# Editing a minibinder against an ArsR family regulator

The target is an ArsR family transcriptional regulator from Planctomycetota.

Target sequence: MATQTKARPGSGKSGRAGSTKTQRSNSGNSETAIDEMFRAFSDRTRLRILNLLLRGEMCVGDLVSILEMSQPRVSQHLSCLRNSGLVVGRREGQWNHYSLAKPNSPFHRQLLKCLKLASAEMPESEQDEQRADALDHDGHCCS

Starting binder sequence: QTLRLRIPFSPLAIRLFAYVAAGLAPADSKELEKQVMKAYKKGEIKKGEKRTFKANGVTIEIEFD

Folding the sequences together gives this model.
């Protein structure tokens, strides 16, 4: 399956997300947003991506190289992180770049604080940092 | 104030939850983190179980899945 960065037009009207149709008592509740954000955060691969983005904005090619995963897999994780509000995407020329979203709630800020603690406990973190350092030295995919 | 979370039943997710829950207190409270991790290490938390924790006026309802 091809991973697409281009979102389909949703409802086809104004393109406003979220608040037009109220689902009973669940819609627009901060509980739902927090649950989605936590579940996106609590994945080993997505934690690796988030930890790398602590270094700054990165393009998909660099993430693919560091993680040693297929581009479709990496793109799926990035989509999950973006939909949850943890990362933002930016297209520059022919490359997609991603960075950590600015925290928009105490919960979001706490997740980012916990990211550093979680990374310190993951054996993958040292290898990921070494590969990222090597790209800084040898050249990035999209620079 | 009630937060409802579905937490994957794994050591990673539970530790992350404990860190998050501890930091949501207005002060740097370690008590909730201790309670959650103690219960997990003792095997008192089971897959599919629902639990409620309170810290500094925040109620957190958790389902472990």
């Amino acid at each position: 399956m091809a991973t697409q960065t281009k979102a389909r037009p949703g409802s086809g009207k104004s393109g406003r997300a979220g608040s037009t149709k109220t689902q009973r008592s669940n819609s627009g509740n901060s509980e739902t947003a927090i649950d989605e954000m936590f579940r996106a955060f609590s994945d080993r691969t997505r934690l690796r991506i988030l930890n790398l983005l602590l270094r700054g904005e990165m393009c998909v090619g660099d993430l693919v190289s560091i993680l040693e995963m297929s581009q479709p897999r990496v793109s799926q994780h990035l989509s999950c992180l973006r939909n949850s509000g943890l990362v933002v995407g930016r297209r520059e020329g022919q490359w997609n770049h991603y960075s950590l979203a600015k925290p928009n709630s105490p919960f979001h800020r706490q997740l980012l604080k916990c990211l550093k603690l979680a990374s310190a406990e993951m054996p993958e973190s040292e290898q990921d940092e070494q590969r990222a350092d090597a790209l800084d030295h040898d050249g990035h995919c999209c620079s | 104030q009630t937060l409802r979370l579905r937490i994957p039943f794994s050591p990673l997710a539970i530790r992350l939850f404990a860190y998050v829950a501890a930091g949501l207190a207005p002060a740097d409270s370690k008590e909730l983190e201790k309670q959650v991790m103690k219960a997990y290490k003792k095997g008192e938390i089971k897959k599919g179980e629902k639990r409620t924790f309170k810290a500094n006026g925040v109620t957190i309802e958790i389902e472990f899945d």

All structures and outcomes here come from computed predictions of the interface, not from measurements of binding.

## The binder's first strand and first helix

The first variant, R4H+R15Y+L24F, is less likely to bind than the starting design, by the model. Originally, binder R4 on the first strand rests against target E31. On the first helix, R15 forms a salt bridge with target E121, and L24 grazes target P106 and F107. The variant cannot be placed reliably, so its contacts are unknown. Losing positive charge beside acidic target residues is one plausible cost.

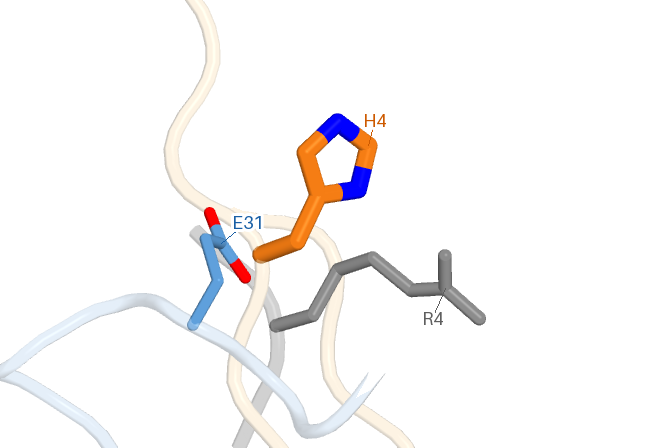
R4H beside target E31, with the old side chain in gray, the new one in orange and the target's residues in blue. Only one of the repeated predictions is pictured each time, with dashes for its possible hydrogen bonds; a bond that most other predictions lack is treated as absent in the text.

Predicted affinity falls with R6M+L16M. Binder R6 makes backbone hydrogen bonds to target D35 and R39, while L16 sits against target F38, F41 and S42. Methionine is hydrophobic but more flexible than leucine, and may fill that patch less snugly. With no dependable structure for the variant, this is only an inference.

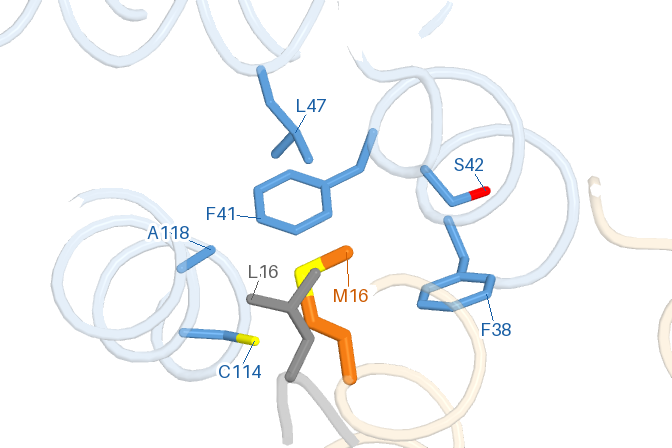
L16M among target F38, F41, S42 and L47.

I7G+L16A+F17V is computed to be unfavorable. All three original binder residues touch target F38, I7 from the strand and the others from the helix. Each edit shrinks or removes a side chain, and the model finds no convincing bound arrangement. Together, the edits probably strip away much of the nonpolar surface that covers this aromatic ring.

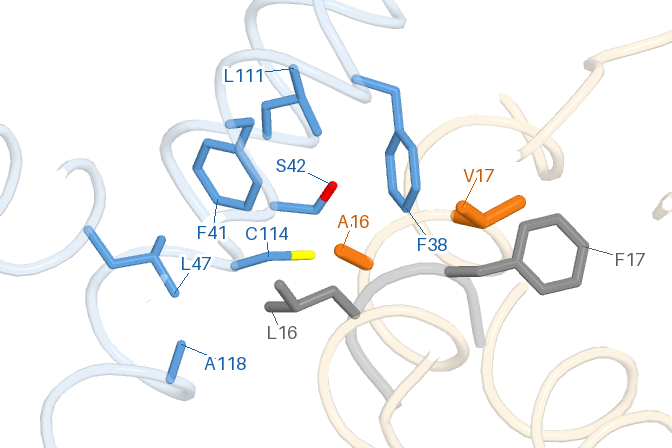
L16A+F17V laid onto the earlier design's pose, near target F38, F41, S42 and L47.

With L3M+L5E+I7M, all on the first strand, predicted affinity falls. Beforehand, binder L3 brushes target I34, L5 lies against it, and I7 meets target F38. The new placement is uncertain. L5E is a chemical suspect, since burying a charge against a hydrophobic residue is costly, but its effect cannot be separated from those of the methionines.

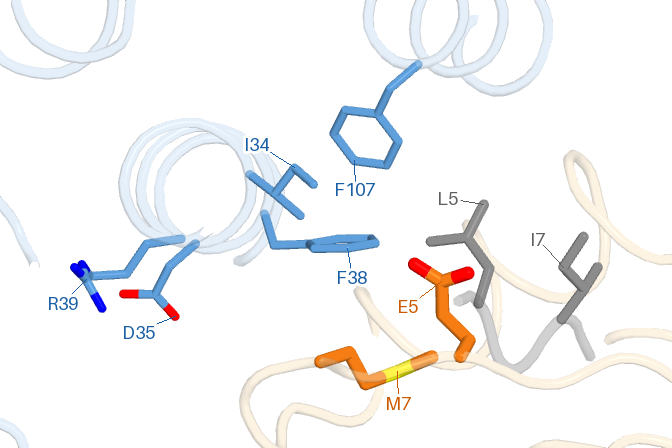
L5E+I7M near target I34, D35, F38 and F107.

The model rates A13V+R15H+Y19F+L24I as less likely to bind. Binder Y19 lies against target C114 and L117, with a hydrogen bond to E121 and a backbone hydrogen bond to Q110. Phenylalanine lacks its hydroxyl, and a mostly neutral histidine is a poor substitute in the R15 salt bridge, so both links to target E121 may suffer. Binder A13 only skims target F38 and S42, as L24 does P106 and F107. No trustworthy complex emerges to show what the replacements do.

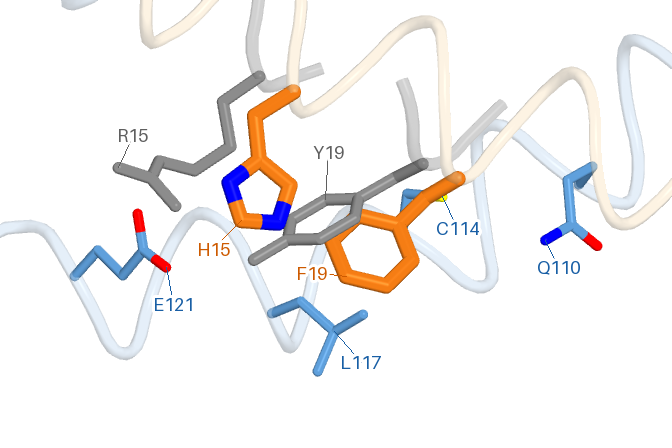
Y19F+R15H facing target Q110, C114, L117 and E121.

R6M+Y19L is computed to be favorable and replaces the start as the working design. Binder M6 keeps the backbone hydrogen bond to target D35 and leans on that residue, but loses the bond to R39. Of the tyrosine's partners, L19 retains only target C114. Elsewhere, binder L5 and P8 gain contact with target F38, and L16 reaches target L47. A smaller residue at position 19 may let the hydrophobic face settle closer, outweighing the lost hydrogen bonds, although neither edit is tested alone.

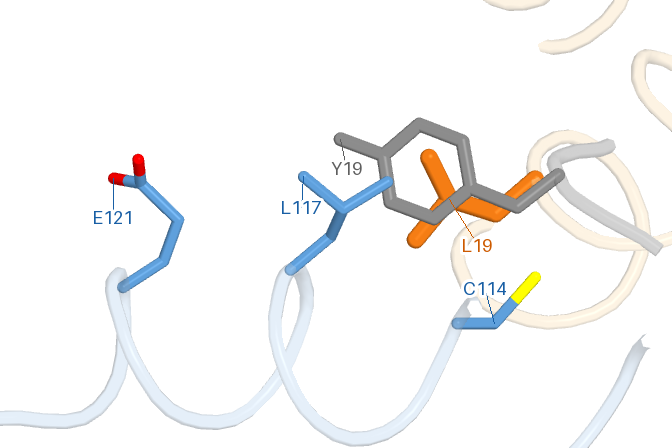
Y19L beside target C114, L117 and E121.

## The rim of the interface and the scaffold behind it

Predicted affinity rises sharply with A25E+P26N+S29A+I45L, and all four edits are carried forward. They lie at the end of the binder's first helix, in the following loop, in the second helix and in a later loop. None has a lasting target contact before or after, so contacts do not explain the gain. An effect on how the fold supports the binding face is possible.

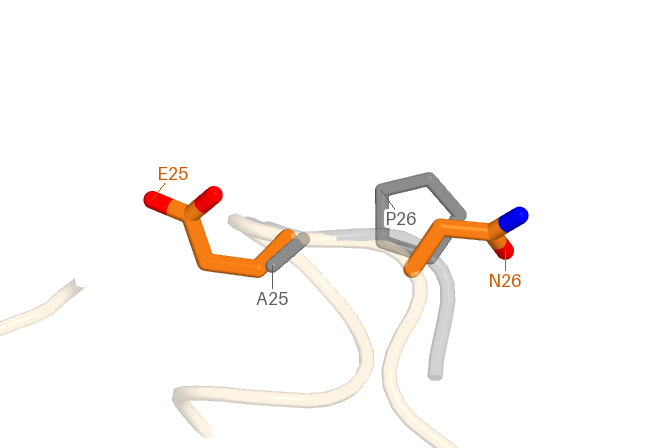
A25E+P26N, with no target residue close enough to be drawn.

M6R+R15K+V58K is more likely to bind, by the model, and becomes the working design. The restored binder R6 touches target D35 and makes the backbone hydrogen bond, just as methionine does. K15 preserves the salt bridge with target E121, and K58, on the third strand, has no steady target partner. The contacts reveal no cause, though a positive side chain may suit the acidic surroundings of target D35.

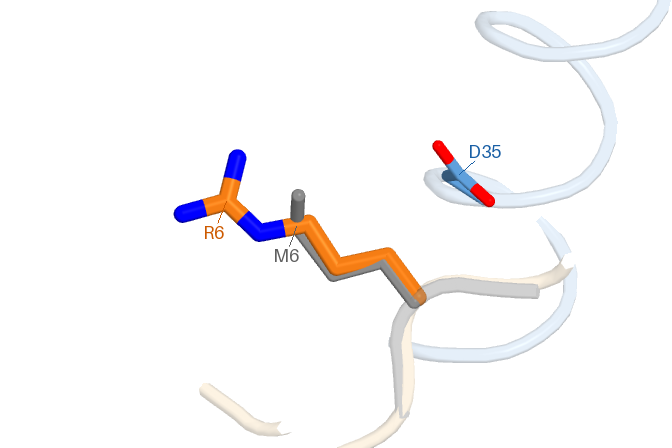
M6R next to target D35.

L3A+R6K is computed to be unfavorable. Binder position 3 has no persistent target contact in either form, and K6 keeps the interactions of arginine with target D35. The visible loss is elsewhere, as binder F17 no longer meets target F38. Edits on the strand may thus disturb hydrophobic packing on the helix, even when charge is conserved.

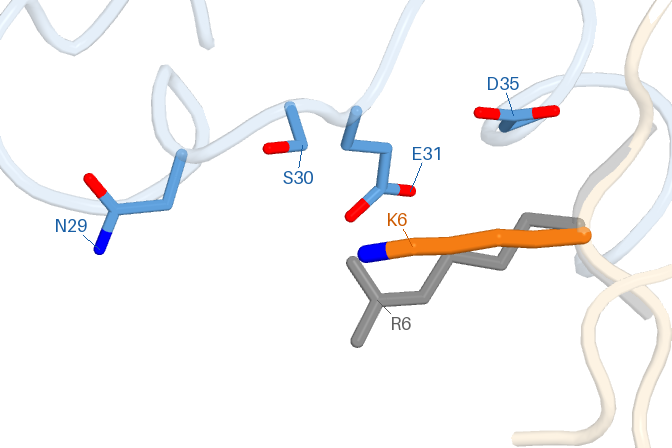
R6K near target N29, S30, E31 and D35.

Predicted affinity falls steeply with R6Y+L12Q+G23N+L24H. In the working design, binder R6 engages target D35, and L12 lies against target D43, R44 and L47. At the helix's other end, G23 grazes target Q110 and L24 meets target F107 and Q110. The model cannot settle on a placement for the variant. Making both leucines more polar plausibly loosens both ends of the helix, though the other edits may contribute.

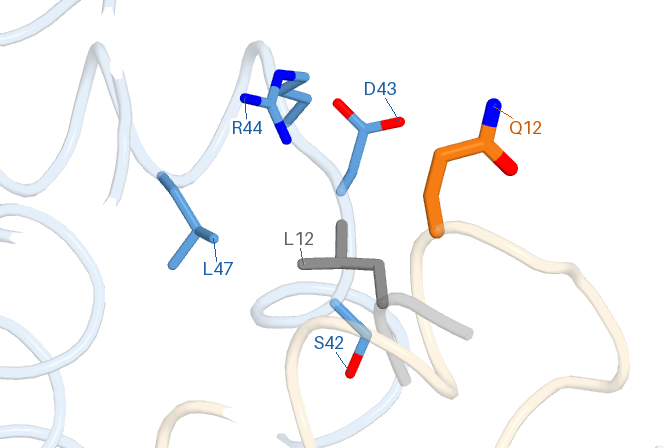
L12Q laid onto the earlier design's pose, beside target S42, D43, R44 and L47.

R4Q+R6Y makes the design far less likely to bind, by the model. Binder R4 lightly touches target E31, I34 and D35, whereas Q4 brushes only E31. Y6 keeps the contact and backbone hydrogen bond with target D35. Binder L5 also gains contact with D35, while P8 loses target S42. These shifts look modest for so large a drop. Removing two positive charges beside an acidic stretch may matter more, since electrostatic attraction extends beyond direct contact.

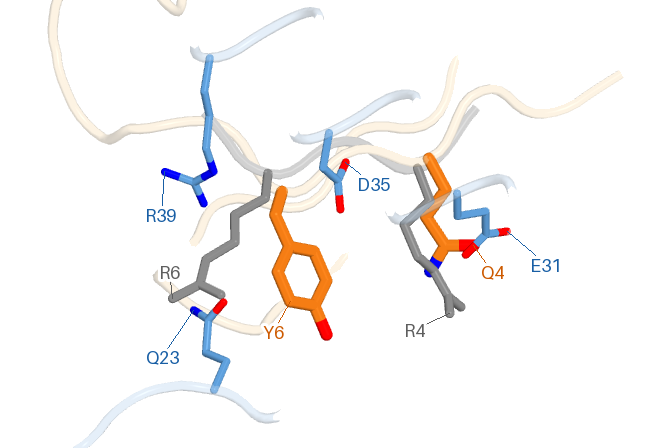
R6Y+R4Q near target E31, D35 and R39.

## The hydrophobic face and its supporting fold

V20I+G23A+E25A is computed to be unfavorable. Binder I20 keeps the contacts of valine with target F107, Q110 and C114 and adds L111. A23 rests on target Q110, which glycine only grazes, and position 25 stays out of steady contact. Added contact therefore does not guarantee a better prediction. The extra bulk may crowd the helix, or the loss of binder E25 may undo part of an earlier gain.

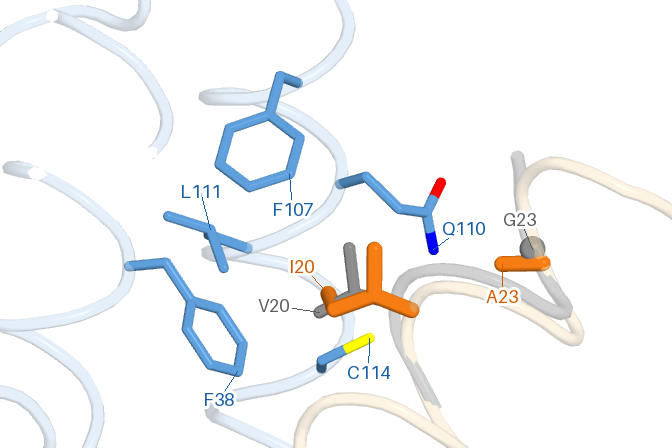
V20I+G23A against target F107, Q110, L111 and C114.

Predicted affinity falls for L16V+L24F. Binder L16 spans target F38, F41, S42 and L47, but the shorter valine reaches only the two phenylalanines. F24 adds target P106 to its partners F107 and Q110. Elsewhere, binder K15 gains packing against target E121, while P8 loses target S42 and V20 loses target C114. A smaller side chain in the middle and a larger one at the end may seat the helix less evenly.

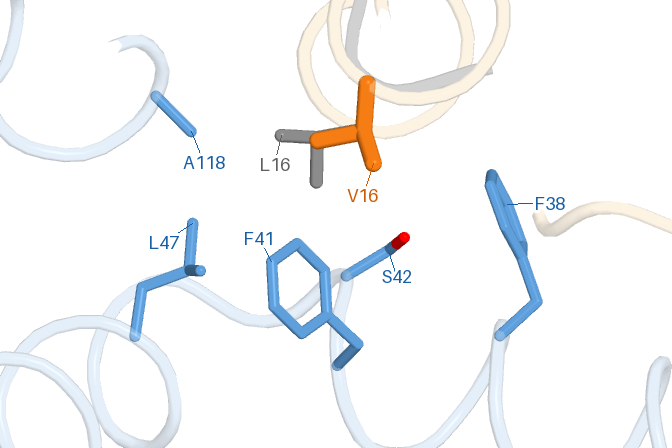
L16V among target F38, F41, S42 and L47.

With N56D+I60F, predicted affinity rises, and both edits join the working design. Binder position 56 is in a loop and position 60 on the third strand, and neither holds a target contact before or after. The interface contacts offer no explanation. Phenylalanine might fill the binder's own core better, or aspartate might suit the loop, but both ideas are conjecture.

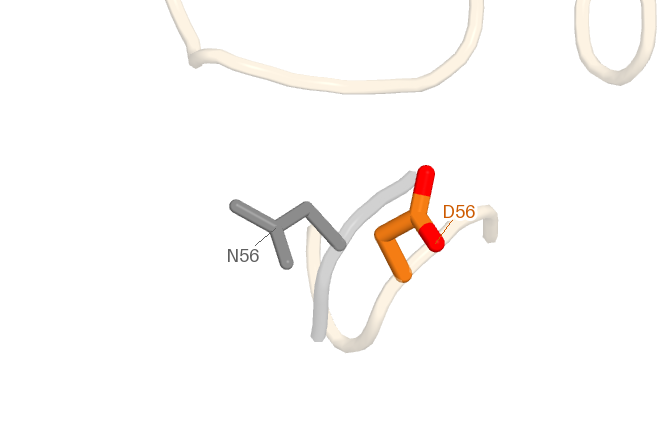
N56D, with no target residue near enough to show.

I7Y+L19V is computed to be strongly unfavorable. Before the edits, binder I7 lies against target F38 and L19 against target C114. Afterward, no reliable complex is predicted. Tyrosine may be too bulky for the space beside target F38. Valine has less reach than leucine, and its branching close to the backbone suits a helix less well. Either edit could be responsible.

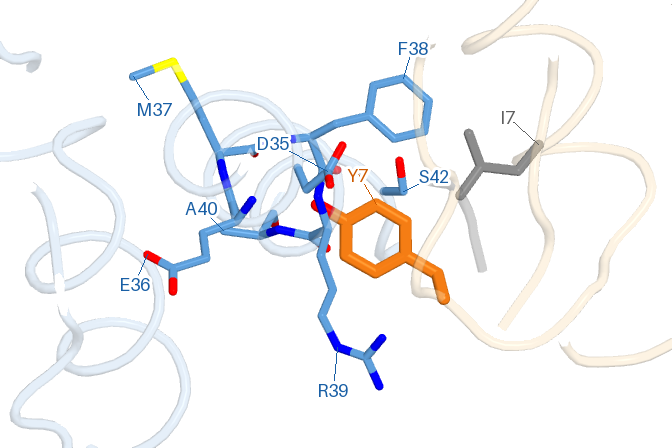
I7Y laid onto the earlier design's pose, near target D35, F38, R39 and S42.

By the model, L5I+F17M is less likely to bind. Binder I5 touches target I34, F38 and F107, as leucine does, and M17 keeps the contact with target F38. Unchanged partners leave the result unexplained, but side chains can share neighbors and still fit differently. Altered branching or the loss of an aromatic ring could make the packing poorer.

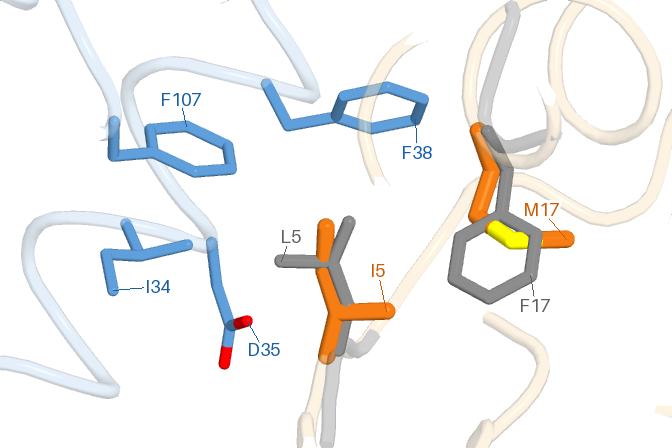
L5I+F17M around target I34, F38 and F107.

L12N+L16Y+V20L+G23Y brings a large fall in predicted affinity. In the working design, binder L12 covers target D43, R44 and L47, and L16 meets target F38, F41, S42 and L47. V20 nestles among target F107, Q110, L111 and C114, with G23 just touching Q110. The variant's position on the target is unresolved. It probably sacrifices nonpolar contact at position 12 while overfilling the rest of the helix face.

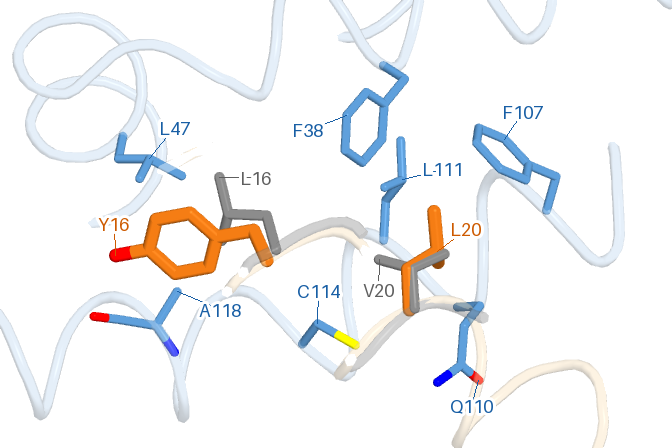
L16Y+V20L laid onto the earlier design's pose, among target F38, L47, F107, L111 and C114.

The model finds L12Q+L19I+V20Y+G23Q much less likely to bind. These edits alter the binder residues that face target D43, R44 and L47 at one end, and F107, Q110, L111 and C114 toward the other. No credible placement shows the new contacts. A tyrosine in the space of the compact V20 could clash, and glutamine is a polar substitute for L12, but the blame cannot be assigned to one edit.

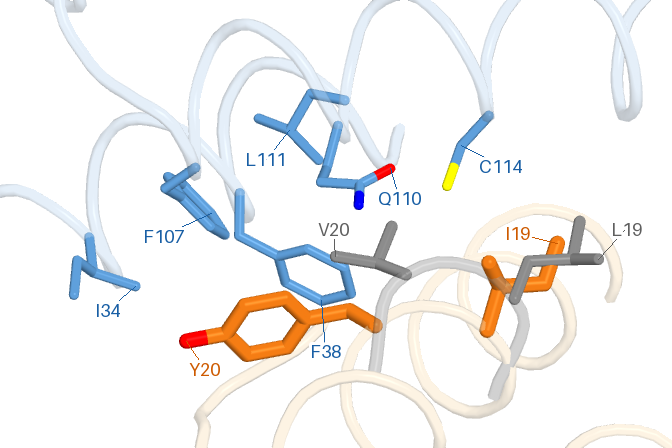
V20Y+L19I near target F38, F107, Q110, L111 and C114.

## The whole interface

The best design carries R15K+Y19L+A25E+P26N+S29A+I45L+N56D+V58K+I60F. By the model, it is far more likely to bind than the start, and its interface is predicted with confidence.

Final binder sequence: QTLRLRIPFSPLAIKLFALVAAGLENADAKELEKQVMKAYKKGELKKGEKRTFKADGKTFEIEFD

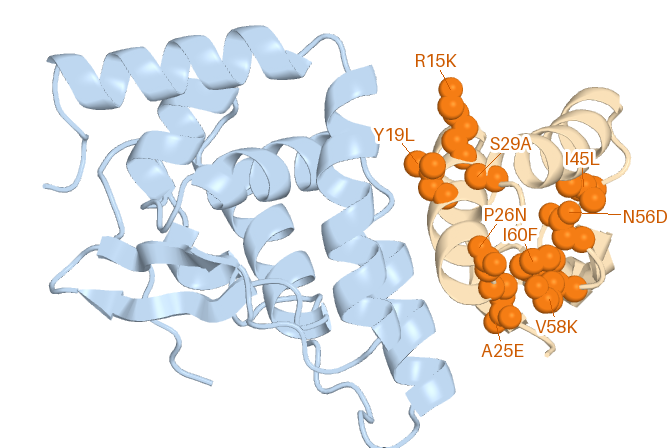
The final complex, with the target in pale blue, the binder in pale orange and the side chains that differ from the start as orange spheres.

The predictions favor a closely fitted hydrophobic surface around target F38, supplied by binder L5, I7, P8, L16 and F17. Along the helix, they favor leucine at position 12 against target R44 and L47, leucine at 19 against C114, a compact valine at 20 among F107, Q110, L111 and C114, and leucine at 24 against F107 and Q110. Every variant that enlarges binder G23 fares worse.

At the rim, the predictions favor complementary charge, with arginine at binder positions 4 and 6. In the final complex, R4 forms a salt bridge with target D35, R6 makes a backbone hydrogen bond to it, and binder D65 pairs with target R39. A positive residue at binder position 15 persists through every gain, although its salt bridge with target E121 is not among the final contacts. Positions away from the target also deserve attention, since the largest step forward comes from them.

Because edits always come in groups, these preferences remain inferences. The predictions argue against polar replacements for binder L5, L12 or L24, against shrinking or enlarging I7 and L16, against adding bulk at positions 20 and 23, and against stripping positive charge from the strand that faces target E31 and D35.